Student: Which surface of the target, a phage protein, does this minibinder cover?
Target: MNNTIENVKITKTFLGREDHGILTCYLTVEGYGFGVSIGGYCLDKYDEHKKKRVAFHKSFELIDRILEVAGANSWEELQGKYIRVKSNGFGGRVTKIGNLIKDDWLDFDTFFKEETDE
Starting binder: PKKLNEKQKYEVLLKILLELKETGKYKGKSFEEQLKEAERIAREKYGVDDETVEFILEALLRATGGMPIPPEMLDAIIENIAKEIKRN

Here is the predicted structure of the unmutated complex.
Amino acid sequence: MNNTIENVKITKTFLGREDHGILTCYLTVEGYGFGVSIGGYCLDKYDEHKKKRVAFHKSFELIDRILEVAGANSWEELQGKYIRVKSNGFGGRVTKIGNLIKDDWLDFDTFFKEETDE
Amino acid sequence: PKKLNEKQKYEVLLKILLELKETGKYKGKSFEEQLKEAERIAREKYGVDDETVEFILEALLRATGGMPIPPEMLDAIIENIAKEIKRN
């Protein structure tokens, strides 16, 4: 089954701390008759040597890619932008966001899996 | 027909979309009718080659998801194209 591509509007965003201080981001999008939240990914990581959560440089790169894909100059500009999204199967979770006019995609699953495998 | 670079192709596409917005001729049309009108304008008014027509139609398919263009989506598409032109 091929991924479903949909053109959606970003209606809400979050970048901040949730769940006992874990740095998180997500986008809420709306399309034709549906709305879904994308992300909820942990943007920091636990450092065993320091025994605390620390910044993860790849998460800054993620934010930069989200802005680039959406054509936004700041996180606050994301609300109201149109993007494309891909879901993994019919009615599945959104795994990719794409630019509205260019073939430029960010795959959230691949982005983080590659970094955790190092 | 004149061979265009990517920026010039976006400039032609922008002009076509601004004309459609001004005239309102996209309203009430199917996606296929909107694509045919965009192709007609590109070839007849701007004399572009087949490569540029293909670029324009692919960009429109991508931006609309194959759905007829509503007014607010047209504005968003125009904004994205204008931004891409300025990036260069």
């Amino acid at each position: 089954m091929n991924n479903t591509i949909e053109n959606v509007k970003i209606t809400k965003t979050f970048l901040g701390r949730e769940d006992h201080g874990i740095l998180t981001c997500y986008l809420t999008v709306e399309g034709y008759g549906f709305g879904v939240s994308i992300g909820g990914y942990c943007l920091d990581k636990y450092d065993e040597h320091k025994k605390k959560r620390v910044a993860f440089h790849k998460s800054f790169e993620l934010i930069d890619r989200i802005l680039e894909v959406a054509g936004a100059n700041s996180w606050e500009e994301l609300q109201g932008k149109y993007i494309r999204v891909k879901s993994n199967g019919f009615g599945g979770r959104v795994t990719k966001i794409g630019n509205l006019i260019k073939d430029d995609w960010l795959d959230f699953d691949t982005f983080f899996k590659e970094e955790t495998d190092e | 027909p004149k061979k265009l670079n990517e920026k010039q192709k976006y400039e032609v596409l922008l002009k076509i979309l601004l004309e459609l917005k001004e005239t309102g001729k996209y309203k009430g049309k199917s996606f296929e009718e909107q694509l045919k009108e965009a192709e007609r304008i590109a070839r007849e008014k701007y004399g572009v080659d087949d490569e540029t027509v293909e670029f324009i139609l692919e960009a429109l398919l991508r931006a609309t998801g194959g759905m007829p263009i509503p007014p607010e989506m047209l504005d968003a598409i125009i904004e994205n194209i204008a931004k891409e032109i300025k990036r260069n």

Tutor: It covers the target's loop around L100, I101 and K102, strands carrying N7, K81, Y82 and R84, and the turn near G71. All structures and binding effects here are computed, not measured. Each trial is compared with the parent, the best design so far.

Student: Say whether the binder replacements A59R and N80Q hurt or help.

Tutor: They are predicted to help, making this the parent. Position 59 only grazes target I101 either way. The longer Q80 still rests on target L100 and I101 and adds a hydrogen bond to A70's backbone, though neither replacement can take sole credit.

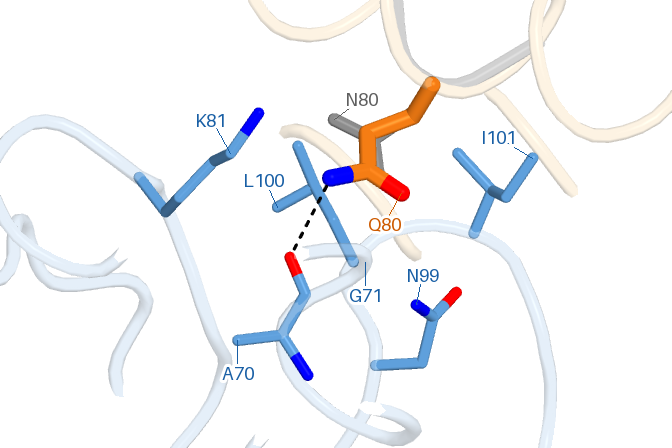
N80Q near target A70, L100 and I101, with the old side chain gray, the new orange and target residues blue. The close-ups each come from a single predicted structure, whose polar contacts are dashed; a bond that most other predictions lack is treated as absent in the text.

Student: I'm worried R62E with E72N might wreck binding. Should I be?

Tutor: Yes, predicted binding worsens sharply, with no reliable docking. In the parent, R62 lies against target R84, I101 and K102 and hydrogen-bonds to I101's backbone, while E72 hardly reaches target Y82. Glutamate's side chain cannot donate that bond, a possible cause.

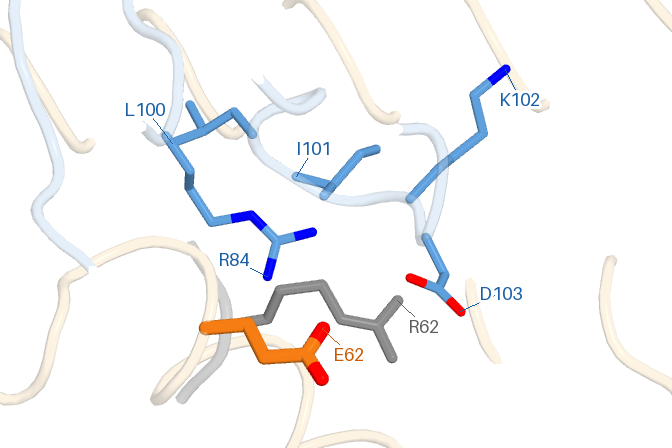
R62E beside target R84, I101 and K102.

Student: What's the likely effect of R59V with M73I?

Tutor: Likely a gain in binding, and this becomes the parent. V59 settles against target I101, which arginine only brushed, and I73 takes over methionine's contact with target Y82. Compact, branched side chains plausibly suit these hydrophobic surfaces.

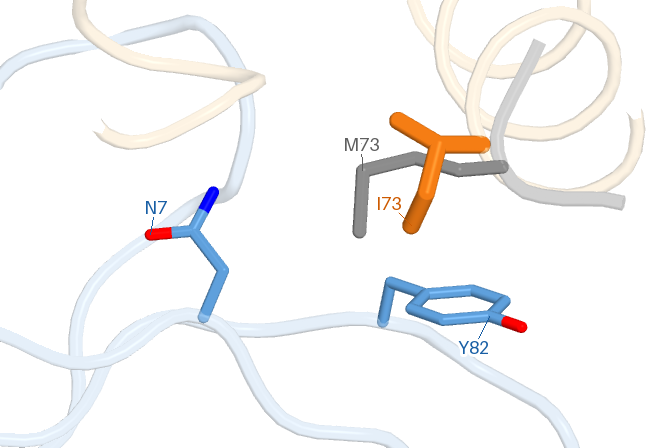
M73I near target N7 and Y82.

Student: Should Q80N and K83M go into affinity maturation?

Tutor: Optional; predicted binding is about the same, so the parent stays. N80 touches target L100 and I101, where this parent's Q80 touches only I101. M83 still covers target G71 but loses lysine's hydrogen bonds to G71's backbone and N73, so those may be dispensable.

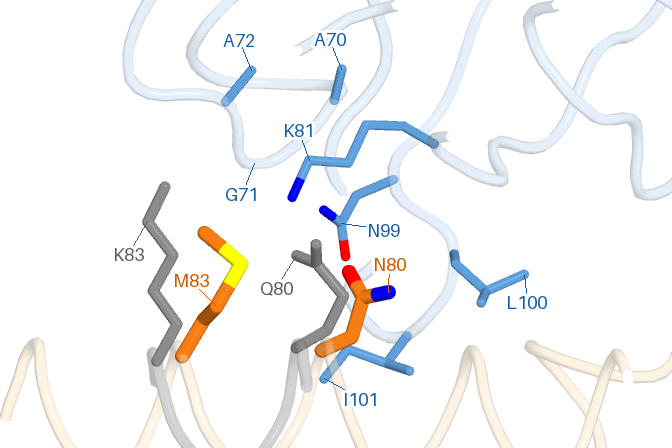
Q80N and K83M near target G71, L100 and I101.

Student: Verdict on R62Q with E72L?

Tutor: Strongly detrimental in the prediction, with no dependable placement on the target. Position 72 had little contact to lose. Glutamine can donate hydrogen bonds, but perhaps lacks arginine's reach across target R84 and the I101 to D103 stretch.

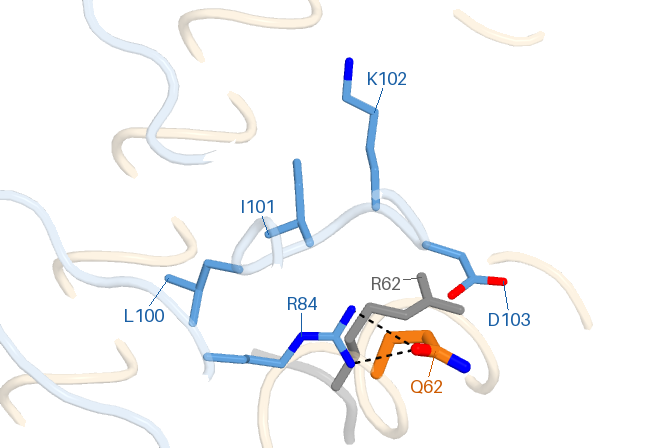
R62Q beside target R84, I101 and D103.

Student: Do A63V and K83P hurt or help?

Tutor: They hurt predicted binding. V63 keeps a backbone hydrogen bond to target N7 but loses alanine's to L100, and binder V59 and R62 stop packing against target I101. P83 gives up lysine's contacts and may distort its helix, so either could be responsible.

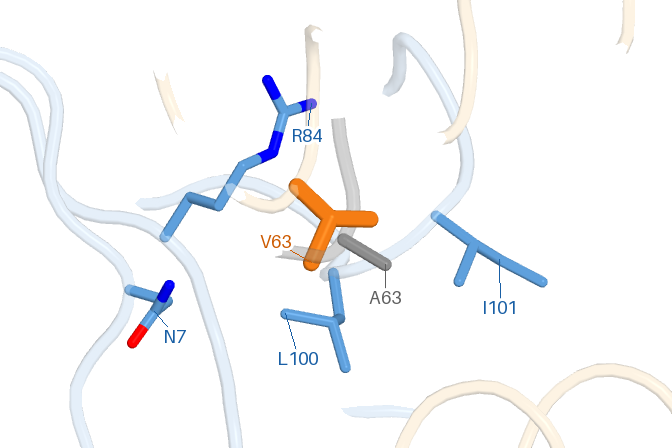
A63V near target N7, L100 and I101.

Student: Could V59I with Q80N ruin binding?

Tutor: No, the prediction leaves binding about level, and the parent stands. Both positions still lean on target I101, although binder Y10 loses it. Asparagine and glutamine look broadly interchangeable at 80.

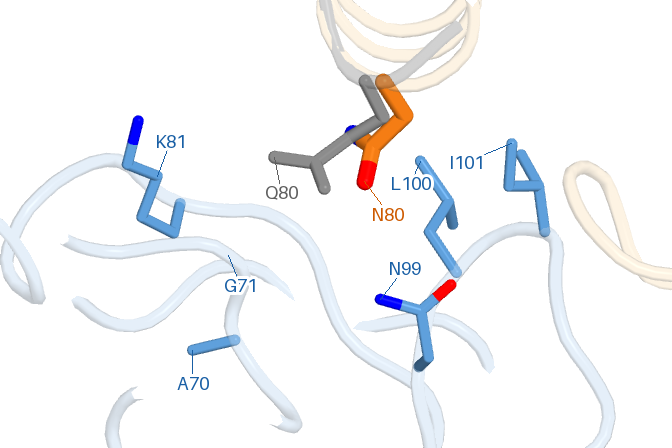
Q80N near target A70, L100 and I101.

Student: What should I expect from T64H?

Tutor: Likely no real change, so it isn't kept. Threonine and histidine both just skim target N7. Binder E72 and I77 pick up contacts with target Y82 and I101, without evident benefit.

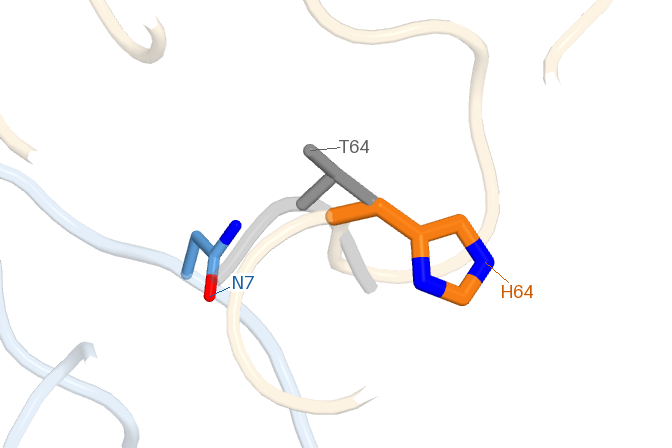
T64H beside target N7.

Student: Are R62S and Q80N worth carrying forward?

Tutor: No; they are predicted to undermine binding severely. S62 hydrogen-bonds to target R84 but abandons I101, K102 and D103, while N80 stays on I101. Since Q80N was tolerated in other pairs, losing arginine is the likelier cause.

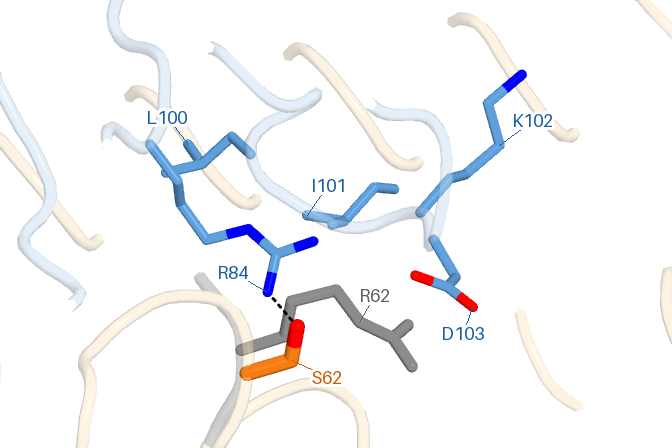
R62S beside target R84, I101 and K102.

Student: Your verdict on R62F with E84D?

Tutor: Very detrimental to modelled binding. Binder D84 preserves the salt bridge to target K102. F62 covers the same target residues as arginine but loses the hydrogen bonds to N7 and I101's backbone, suggesting that bulk alone is insufficient.

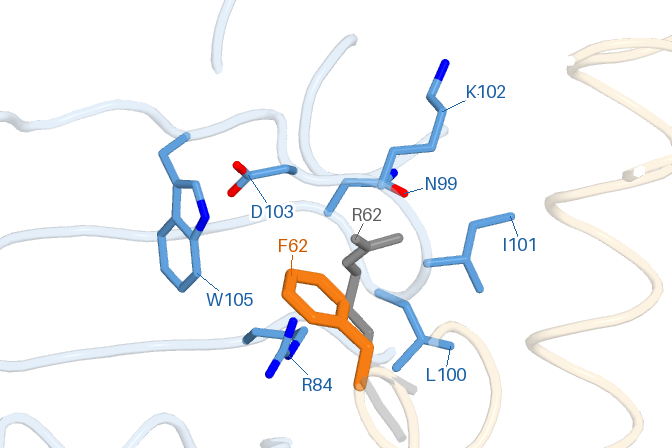
R62F among target R84, I101, K102 and D103.

Student: Say whether R62D and Q80Y help or hurt.

Tutor: They hurt badly in the prediction, leaving no trustworthy complex. Short, acidic aspartate probably cannot reproduce arginine's contacts, even with the target's positive R84 nearby. Tyrosine's effect beside target I101 can't be separated out here.

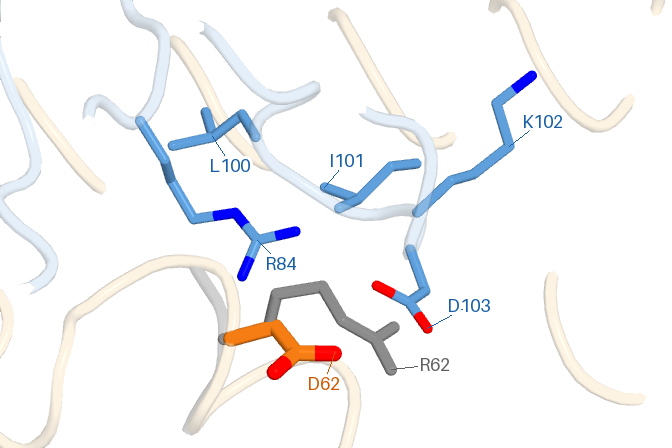
R62D near target R84 and I101, with the variant laid onto the parent's pose.

Student: Should I worry about A63Y with E84R?

Tutor: Yes, predicted binding falls steeply and the docking becomes uncertain. Tyrosine may not fit where alanine sits close to target N7 and L100. E84R also replaces the salt-bridge partner of target K102 with a like charge.

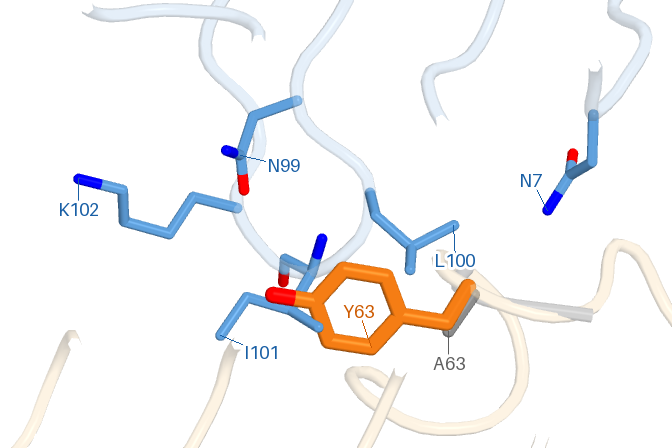
A63Y near target N7 and L100, with the variant laid onto the parent's pose.

Student: What's the likely effect of A63S with A76W?

Tutor: Likely a large loss in binding. S63 lacks alanine's backbone bond to target L100. W76 spreads from target Y82 onto K81 and L100, yet binder E79 loses its salt bridge to K81, and K83 its bond to G71. The large ring may be wedging its helix away.

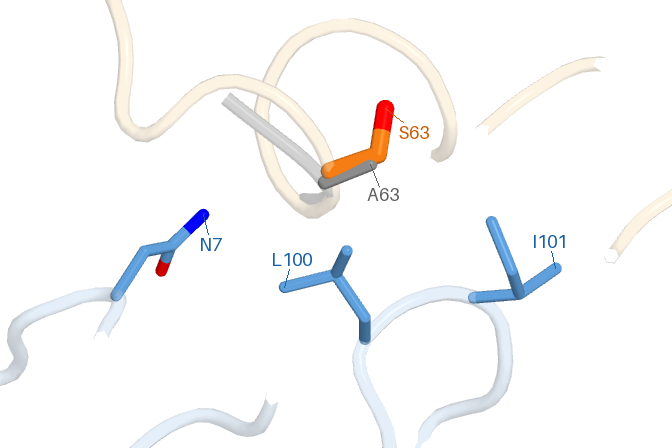
A63S near target N7, L100 and I101.

Student: Should Q80W and E84Q go into the next round?

Tutor: No; computed binding is far poorer, with no convincing pose. Tryptophan may crowd the space beside target I101, and neutral Q84 cannot form glutamate's salt bridge with target K102.

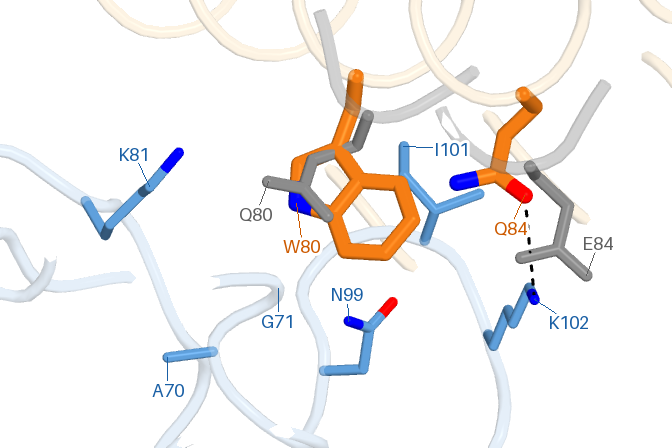
Q80W and E84Q near target A70, I101 and K102.

Student: Verdict on Q80Y with R87Y?

Tutor: Neutral in the prediction, so the parent remains. Y80 hydrogen-bonds to the backbones of target A70 and Y82 and extends its packing from I101 to A70, N99 and L100. Y87 removes a positive charge near target K102 but finds no lasting partner. The contacts don't explain why nothing is gained.

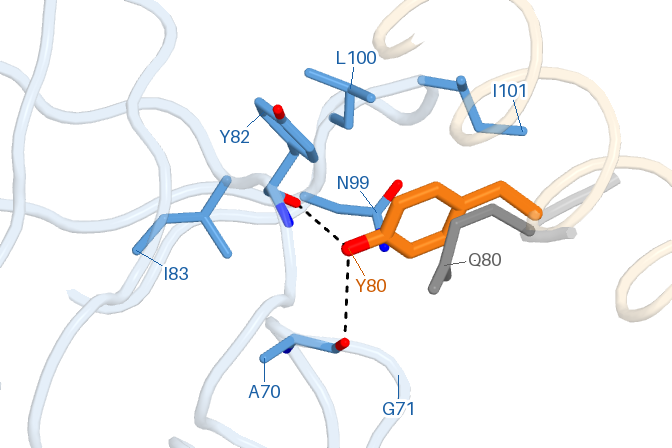
Q80Y among target A70, Y82, N99 and I101.

Student: Do R62Q and E79D help or hurt?

Tutor: They hurt predicted binding greatly. Q62 touches only target R84, leaving the I101 loop, and the shorter D79 loses the salt bridge to target K81. Both losses could contribute.

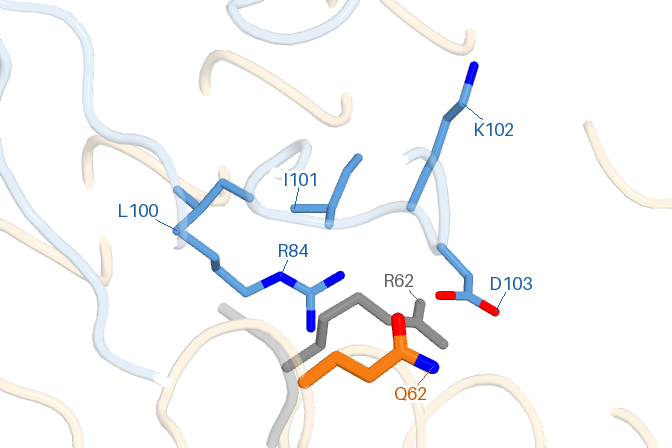
R62Q beside target R84, I101 and K102.

Student: I'm worried K83W might wreck binding. Should I be?

Tutor: No, it is predicted to enhance it, and it becomes the parent. W83 gives up the bond to target G71's backbone but still covers G71 and hydrogen-bonds to target N73. Glycine's lack of a side chain plausibly lets the ring lie close. Binder Q80 also gains a hydrogen bond to target N99, and R87 a salt bridge to target E68.

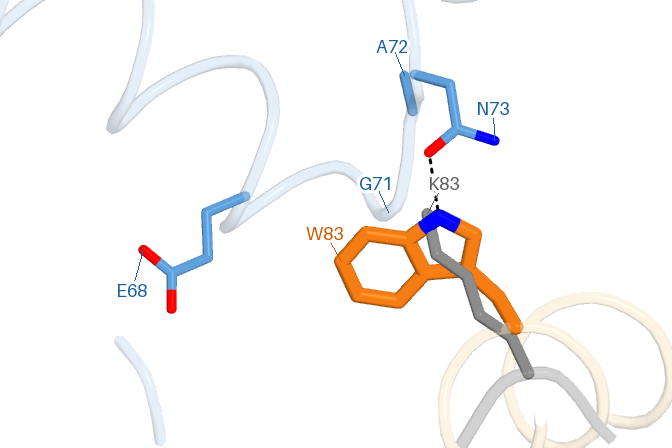
K83W near target E68, G71 and N73.

Student: What's the likely effect of Y10T with A76D?

Tutor: Likely a heavy loss in binding. T10 scarcely reaches target I101, where tyrosine rested. D76 adds a salt bridge to target K9 and a hydrogen bond to Y82, but the binder shifts and R62 stops packing against target I101, K102 and D103. The new bonds apparently don't compensate.

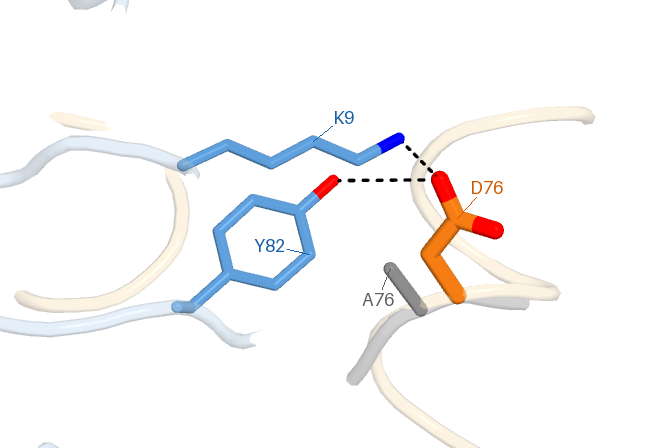
A76D near target K9 and Y82, with the old binder laid onto the new pose.

Student: Which design is best overall?

Tutor: The one carrying A59V, M73I, N80Q and K83W. It is predicted to bind far better than the start, with a confidently modelled interface.
Final binder: PKKLNEKQKYEVLLKILLELKETGKYKGKSFEEQLKEAERIAREKYGVDDETVEFILEVLLRATGGMPIPPEILDAIIEQIAWEIKRN

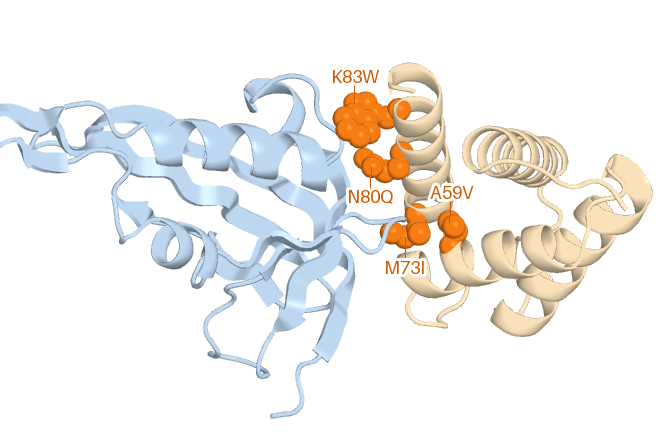
The final complex, target pale blue and binder pale orange, with side chains that differ from the start as orange spheres.

Student: So what does this target want from a binder?

Tutor: The predictions favor hydrophobic cover for target I101, from binder Y10, I77 and valine or isoleucine at 59, and for target Y82, from I73 and a small A76. They favor arginine at 62, spanning the loop and bonding to I101's backbone, and alanine at 63, close to target N7 and L100. Position 80 accepts glutamine, asparagine or, in one pairing, tyrosine. Tryptophan at 83, over target G71, is the one gain traced to a single replacement. Acidic side chains at 79 and 84 pair with target K81 and K102.

They argue against replacing R62, enlarging 63 or 76, putting proline at 83 or removing the negative charge at 84, although each of those came with a second replacement that may share the blame.